# Mutating an antibody against an RsaL-like HTH protein

The target is an RsaL-like HTH domain-containing protein from Betaproteobacteria.

Target sequence: MARKKKLDFSGIADVRKKESINQSEFWTRYGVTQSGGSRYEAGRNIPKPLSILLWLHQSGKVADKDLADALK

Starting antibody Fv, numbered sequentially along each chain: VH: QVQLVQSGAEVKKPGASVKVSCKGSGYSFIFHLMHWVRQAPGQRLEWIGEIAPAFGETKYNQKFKGRVTLTVDISASTAYMELSSLRSEDTAVYYCARRMPFIGLSIWGQGTLVTVSS VL: DVVMTQSPLSLPVTPGEPASISCRSSQSLLLKNGLNFLNWYLQKPGQSPQLLIYGASNRASGVPDRFSGSGSGTDFTLKISRVEAEDVGVYYCMQNLDTPLTFGQGTKVEIK

Computed backbone of the complex, before any changes:
Amino acid sequence: MARKKKLDFSGIADVRKKESINQSEFWTRYGVTQSGGSRYEAGRNIPKPLSILLWLHQSGKVADKDLADALK
Amino acid sequence: QVQLVQSGAEVKKPGASVKVSCKGSGYSFIFHLMHWVRQAPGQRLEWIGEIAPAFGETKYNQKFKGRVTLTVDISASTAYMELSSLRSEDTAVYYCARRMPFIGLSIWGQGTLVTVSS
Amino acid sequence: DVVMTQSPLSLPVTPGEPASISCRSSQSLLLKNGLNFLNWYLQKPGQSPQLLIYGASNRASGVPDRFSGSGSGTDFTLKISRVEAEDVGVYYCMQNLDTPLTFGQGTKVEIK
């Protein structure tokens, strides 16, 4: 069973832009506003609960469907 | 600038194993699931499995029932697919593809032809 | 497993004319957040698949606006408003809601 590693989101803005996902589309699916997401991409510290959610989702432990169901 | 570059074509005999590599560049390797998909001549695309690089955690298509092993080398930004007990119907082009959450398989490697013949 | 069914399987076209491809899934691909986890890919001869449409209707980066996707739930359509010679190849729909990820049979588009 893999352990959670230190989170590094420095590349997320570059990948998001290259895949043509706008900031609002990406971040609101985690319950984060576009402006909040913009600040995180610019280097603002990501709150621990959000960084945990991002890690669980990016790693595949939480599916896209699970996020959608939880936000409804 | 995001690229997936796969290892070269292979010719194998039935019963052998093959290991295909997929090197990613231009992105943060550990943040993205890597998927493997194959395409036999004239057939539809067929999903093999996925690996989460951060954990090495895998999911496999049951069709392959323990014949496939997916691994990663994070320091080399490289994913590997090993398929054992090869049969002639395993002749196919094998692709790696990186998943982007909410989009799916957005970036694909160039493909690796594996030919299994006696 | 989610079964993906495409029609037609072969689509000869005349350059400049429209083309339309259907895809049906055996279960709904619609998420509660309004996304449909249905993608369209084009595999040109000798090439790997390239993403055209994600989320049923969103064009991927660099994809010409003559390509459009529509539909929701179980029924989806890819349209090419005016086919060009470079559009030949095999078109696949794919669901990415659930593993195993599954593809349609493909629709071979070729110039007649």

Every structure and binding effect here is computed rather than measured.

## Candidate 1: VL N58K

VL N58 sits in CDR-L2, its contacts unknown because the starting antibody cannot be placed reliably on the target. Does lysine here leave the target bound more firmly?

Prediction: No, about as firmly. The lysine forms a salt bridge with target E25, apparently to little effect. The starting antibody remains the working design.

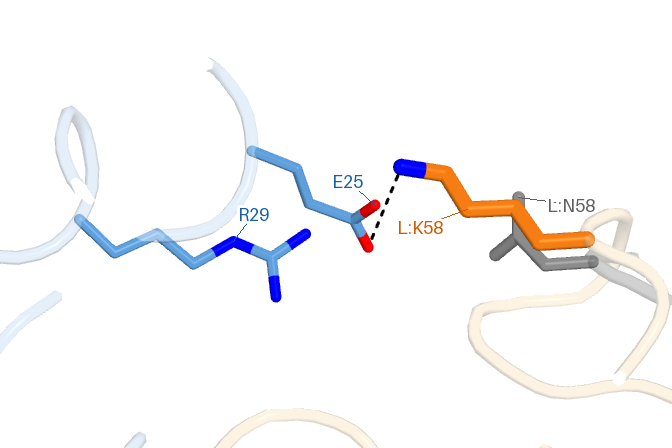
VL N58K near target E25 and R29, with the old side chain gray, the new one orange and target residues blue. Dashes in these pictures mark polar contacts in a single prediction; a bond that most other predictions lack is treated as absent in the text.

## Candidate 2: VH M100D

In CDR-H3, VH M100, whose contacts are also unknown, becomes aspartate. Which way does affinity shift?

Prediction: Downward; affinity likely drops. No dependable pose emerges, so contacts cannot explain the result. Methionine stays.

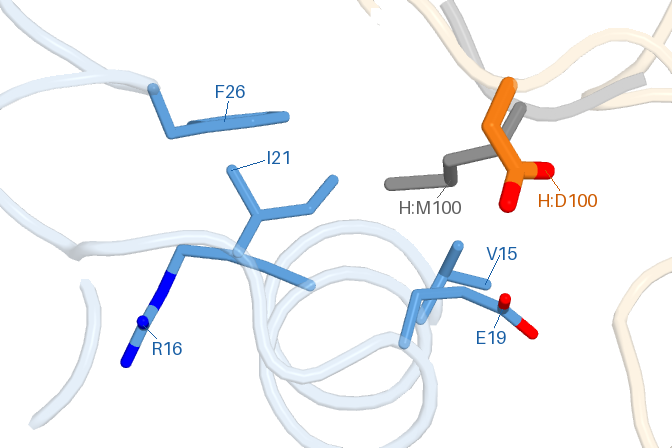
VH M100D with target V15, R16, E19, I21 and F26.

## Candidate 3: VH F31Y + VL F37L

Two phenylalanines without established contacts change, to tyrosine in CDR-H1 and leucine in CDR-L1. Does this make a better binder?

Prediction: Yes, it does, and this becomes the working design. The antibody now has a defined pose. VH Y31 rests against target L7, D8 and W55, hydrogen-bonds to the D8 backbone, and uses its own backbone to bond with target Q58. VL L37 only grazes target D64. Either mutation, or both, could be responsible.

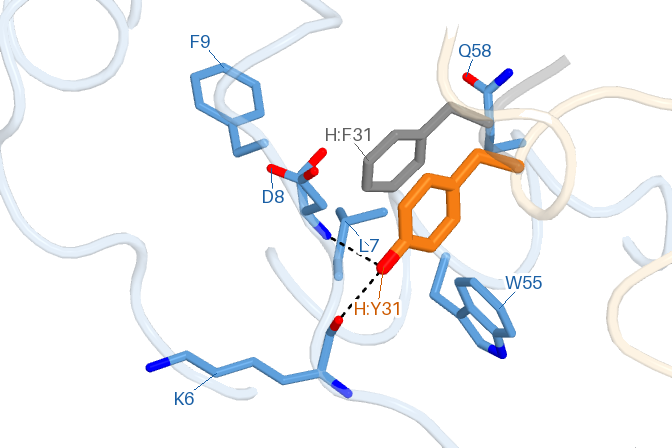
VH F31Y with target L7, D8, W55 and Q58.

## Candidate 4: VL K32G + VL N58K

VL K32 in CDR-L1 lies against target D69 and K72, while VL N58 has no consistent partner. Is this pair of mutations harmful or helpful?

Prediction: Neither, apparently, so neither is kept. Glycine just brushes target A68, and VL K58 again pairs with target E25. The effects may cancel, or both may be small.

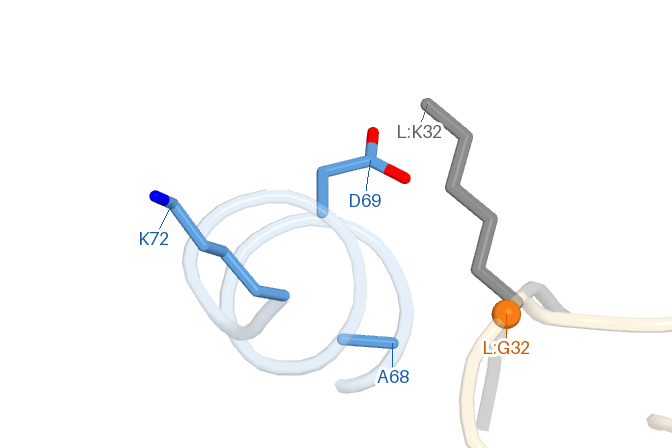
VL K32G with target A68, D69 and K72.

## Candidate 5: VL K32G + VL L37F

This candidate removes the same lysine from beside target D69 and K72, and restores phenylalanine where VL L37 grazes target D64. Does that weaken binding?

Prediction: Yes, it does, and the pose becomes uncertain. Since VL K32G is tolerated in candidate 4, suspicion falls on the bulkier phenylalanine, though it is not tested alone.

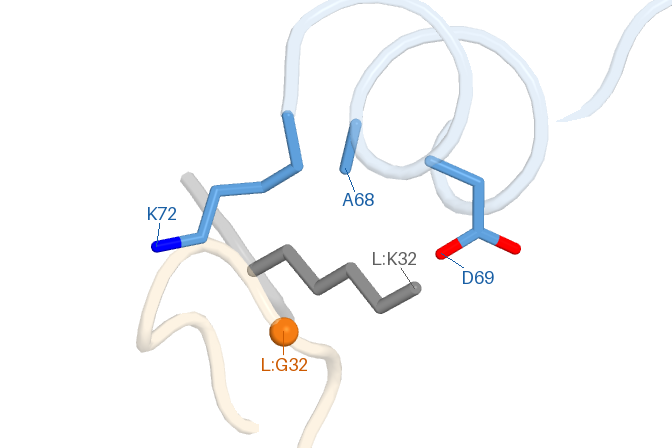
VL K32G beside target A68, D69 and K72.

## Candidate 6: VH R99T + VL L31W

VH R99 in CDR-H3 hydrogen-bonds to the backbone of target H57 and Q58 and forms a salt bridge with D64. VL L31 in CDR-L1 nestles against target D64, K65 and A68. Does the variant with threonine and tryptophan show enhanced affinity?

Prediction: No, greatly diminished. The antibody has no reliable placement. Threonine probably cannot replace arginine's reach and charge, and tryptophan may crowd the target helix.

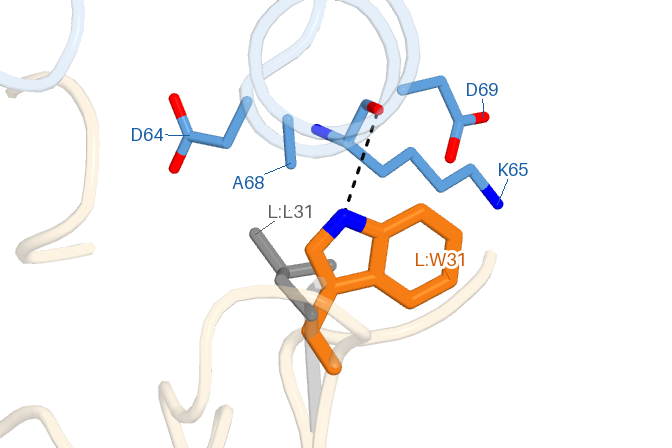
VL L31W with target D64, K65, A68 and D69.

## Candidate 7: VH I103V + VL N33S

VH I103 in CDR-H3 contacts target E19 and I21, and VL N33 in CDR-L1 meets target A68. With both shortened, is the target held more firmly?

Prediction: No, less firmly. Valine keeps target I21 but loses E19, while serine only skims target A68 and K72. Elsewhere, VH M100 gains target I21, but some packing against target D8 and D64 disappears. A looser fit is the likely cause.

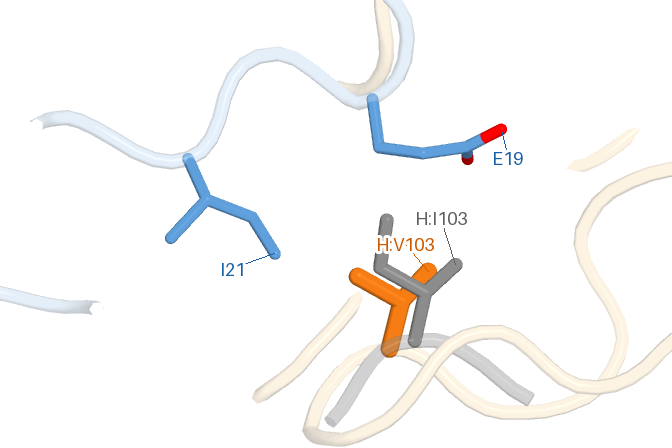
VH I103V with target E19 and I21.

## Candidate 8: VH P101G

VH P101 in CDR-H3 presses against target H57 and Q58. In which direction does glycine move affinity?

Prediction: Downward; affinity likely drops sharply, and no trustworthy pose remains. Proline restricts the backbone while glycine frees it, so the loop may lose its shape along with the ring's contacts.

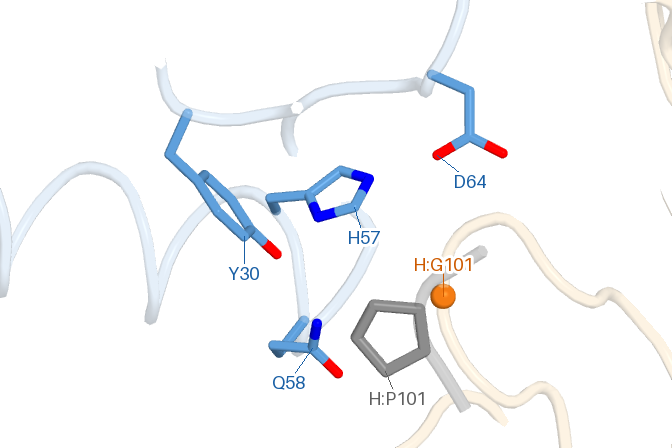
VH P101G with target Y30, H57, Q58 and D64.

## Candidate 9: VH I30L

VH I30 in CDR-H1 makes only glancing contact with target K5. Does leucine make this a better binder?

Prediction: No, it's about the same, so isoleucine stays. Leucine reaches target W55 while VL K32 loses target D69, possibly an even trade.

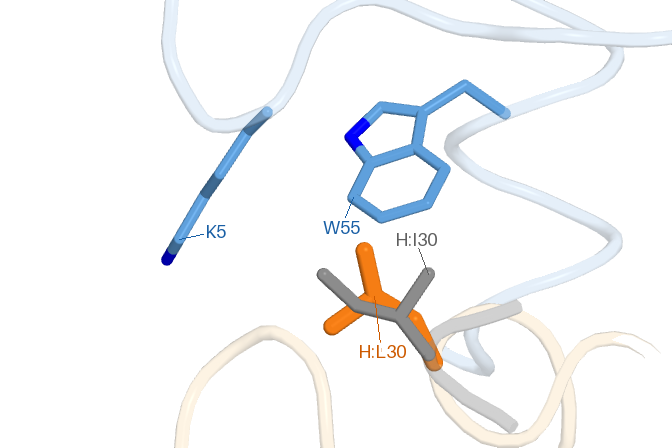
VH I30L with target K5 and W55.

## Candidate 10: VH G56D + VL L31G

VH G56 in CDR-H2 lightly touches target A2, and VL L31 covers target D64, K65 and A68. Is changing them to aspartate and glycine harmful or helpful?

Prediction: Harmful, apparently. Neither new residue holds a lasting contact, and VH L33 loses target S59. Removing leucine's packing is a plausible cause, although the aspartate may contribute.

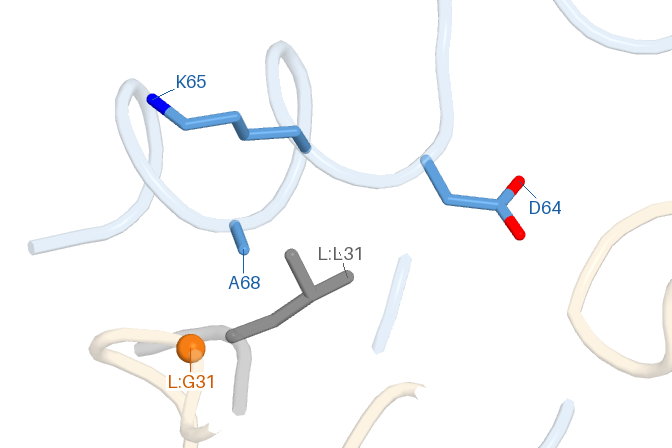
VL L31G with target D64, K65 and A68.

## Candidate 11: VH Y31L + VH M100A

VH Y31 contacts target L7, D8 and W55, with hydrogen bonds to D8 and Q58. VH M100 leans on target V15. Does shrinking both weaken binding?

Prediction: No, it strengthens it, and both mutations join the working design. Leucine keeps target L7 and W55 without the hydrogen bonds, and alanine sits against target E19. Some packing on target S59, D64 and D69 is also lost, so contacts do not readily explain the gain.

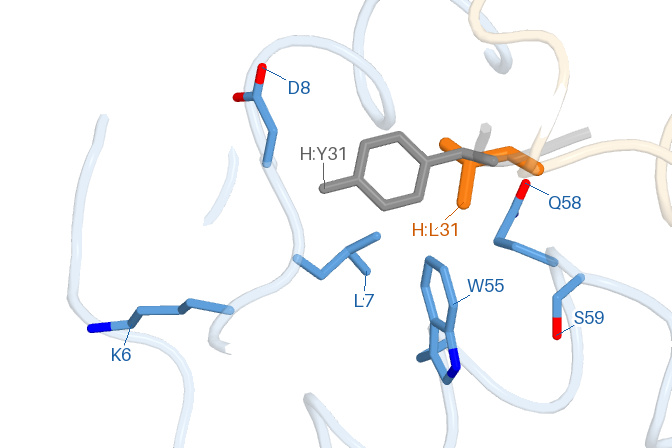
VH Y31L with target L7, D8, W55 and Q58.

## Candidate 12: VH F102G + VL L37K

VH F102 in CDR-H3 sits among target I21, F26, R29, Y30, H57 and L67, its backbone bonded to D64. VL L37 grazes that same aspartate. Do glycine and lysine enhance affinity over the working design?

Prediction: No, it is greatly diminished. No convincing pose survives. Deleting the ring probably empties a largely hydrophobic pocket, though the lysine's effect cannot be separated.

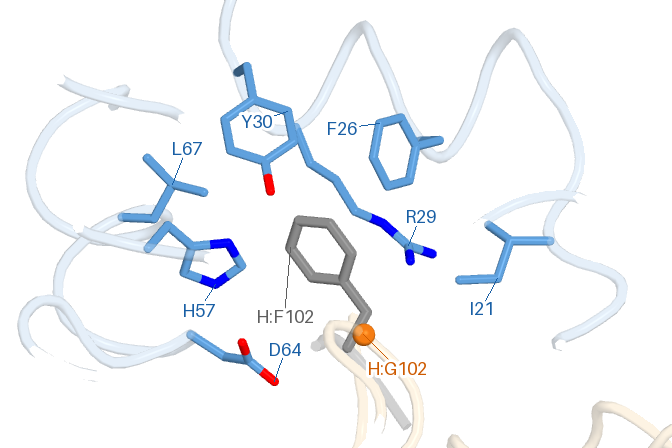
VH F102G laid onto the earlier design's pose, with target I21, F26, R29, Y30, H57, D64 and L67.

## Candidate 13: VL N33L

VL N33 rests on target A68. Does leucine, similar in size but nonpolar, leave the target bound more firmly?

Prediction: No, less firmly. Leucine contacts target R29 instead, and VL L31 loses target D64. Asparagine may seat CDR-L1 better beside target A68, which would also fit the serine in candidate 7.

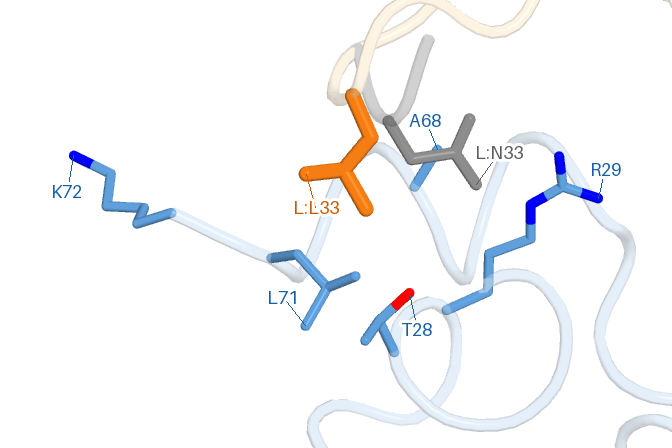
VL N33L with target T28, R29, A68, L71 and K72.

## Candidate 14: VH S106N

VH S106 in CDR-H3 scarcely reaches target E19. Which way does asparagine shift affinity?

Prediction: Upward; affinity likely rises greatly, and this becomes the working design. Asparagine hydrogen-bonds to target E19, probably because its longer side chain brings a donor within reach of the carboxylate. The loop also adjusts: VH P101 trades target Q58 for V15, and VH I103 leaves target E19.

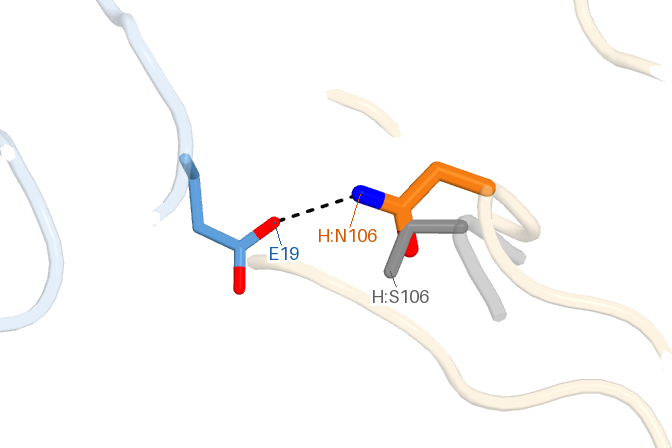
VH S106N with target E19.

## Candidate 15: VL N58K

In the current working design, VL N58 brushes target E25. Does lysine make a better binder in this setting?

Prediction: No, a far worse one. The salt bridge to target E25 forms again, and VH gains contacts with target K18 and S59. However, VH R99 loses a hydrogen bond to target H57, and VH P101 loses target V15. A mutation that looks neutral in earlier backgrounds may here pull CDR-H3 out of its adjusted fit.

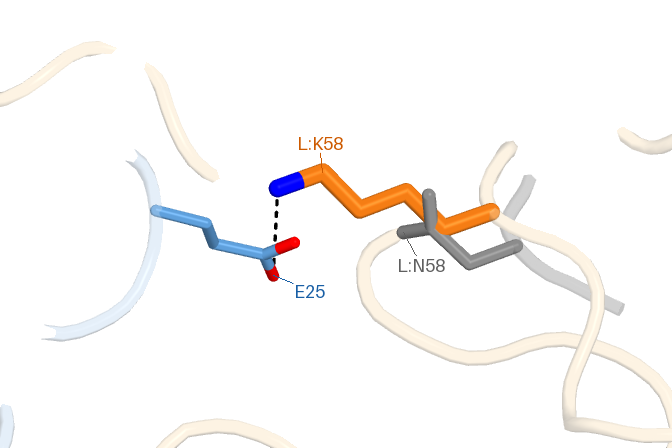
VL N58K with target E25.

## Candidate 16: VL Y54R

The framework residue VL Y54 lightly contacts target S20 and I21. Is arginine harmful or helpful?

Prediction: Harmful, apparently, so tyrosine stays. Arginine bonds to the target S20 backbone and pairs with E25, but also approaches the positive target R29. Despite added packing elsewhere, the same two CDR-H3 contacts vanish as in candidate 15. Repulsion and a shifted loop may outweigh the gains.

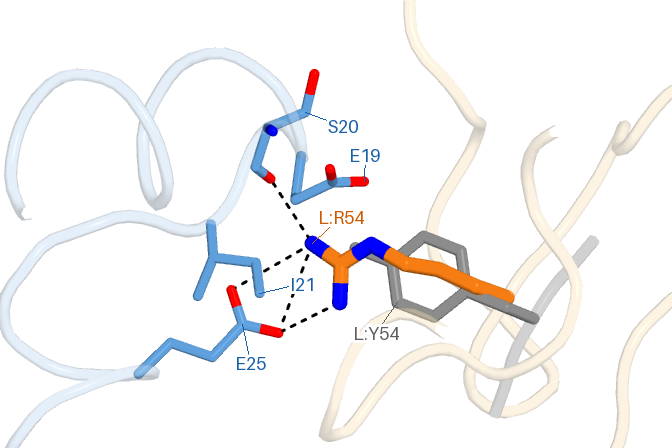
VL Y54R with target E19, S20, I21 and E25.

## Candidate 17: VH F102Q + VL L37H

VH F102 is now surrounded by target F26, R29, Y30, H57, D64 and L67, while VL L37 still skims target D64. Do glutamine and histidine weaken binding?

Prediction: Yes, severely, and neither is kept. The pose is again unresolved. Polar glutamine is probably a poor substitute for the ring, although, as in candidate 12, the change at VL 37 may share the blame.

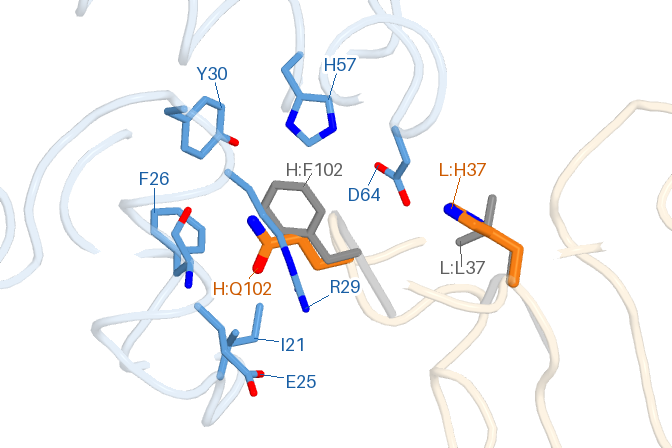
VH F102Q + VL L37H laid onto the earlier design's pose, with target F26, R29, Y30, H57 and D64.

## What this target wants from a binder

The best design is candidate 14, which differs from the start by VH F31L + VH M100A + VH S106N + VL F37L. It is predicted to bind far better than the starting antibody, with moderate confidence in the modelled interface.

Final sequence: VH: QVQLVQSGAEVKKPGASVKVSCKGSGYSFILHLMHWVRQAPGQRLEWIGEIAPAFGETKYNQKFKGRVTLTVDISASTAYMELSSLRSEDTAVYYCARRAPFIGLNIWGQGTLVTVSS VL: DVVMTQSPLSLPVTPGEPASISCRSSQSLLLKNGLNLLNWYLQKPGQSPQLLIYGASNRASGVPDRFSGSGSGTDFTLKISRVEAEDVGVYYCMQNLDTPLTFGQGTKVEIK

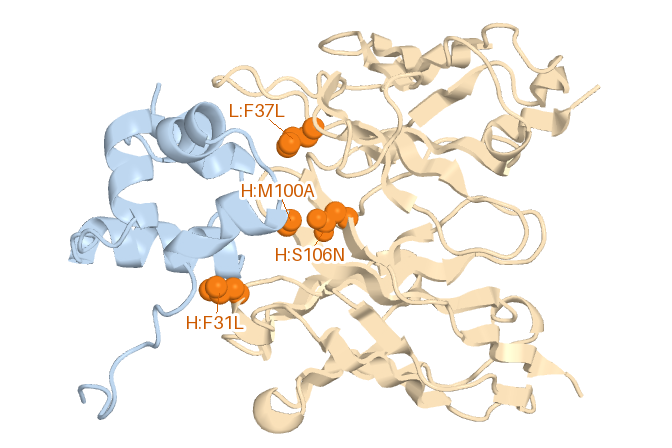
The final complex, with the target pale blue, the binder pale orange and side chains that differ from the start as orange spheres.

The predictions favor an interface centered on CDR-H3. The clearest evidence, from single mutations, supports a rigid proline at VH 101 and an asparagine at VH 106 that hydrogen-bonds to target E19. Paired mutations suggest keeping arginine at VH 99 for target H57, Q58 and D64, an aromatic ring at VH 102 among target F26, Y30 and L67, and isoleucine at VH 103 against target I21. At VH 100, a small alanine is accommodated, while aspartate is disfavored.

Around that loop, the predictions favor medium-sized side chains: leucine at VH 31 against target W55, leucine at VL 31 and asparagine at VL 33 along the helix bearing target A68, and leucine at VL 37. Of these, only VL 33 is tested alone.

They argue against trimming the central contacts to glycine, and against adding positive charge at VL 54 or VL 58 to reach target E25. That salt bridge forms repeatedly, yet never improves predicted binding.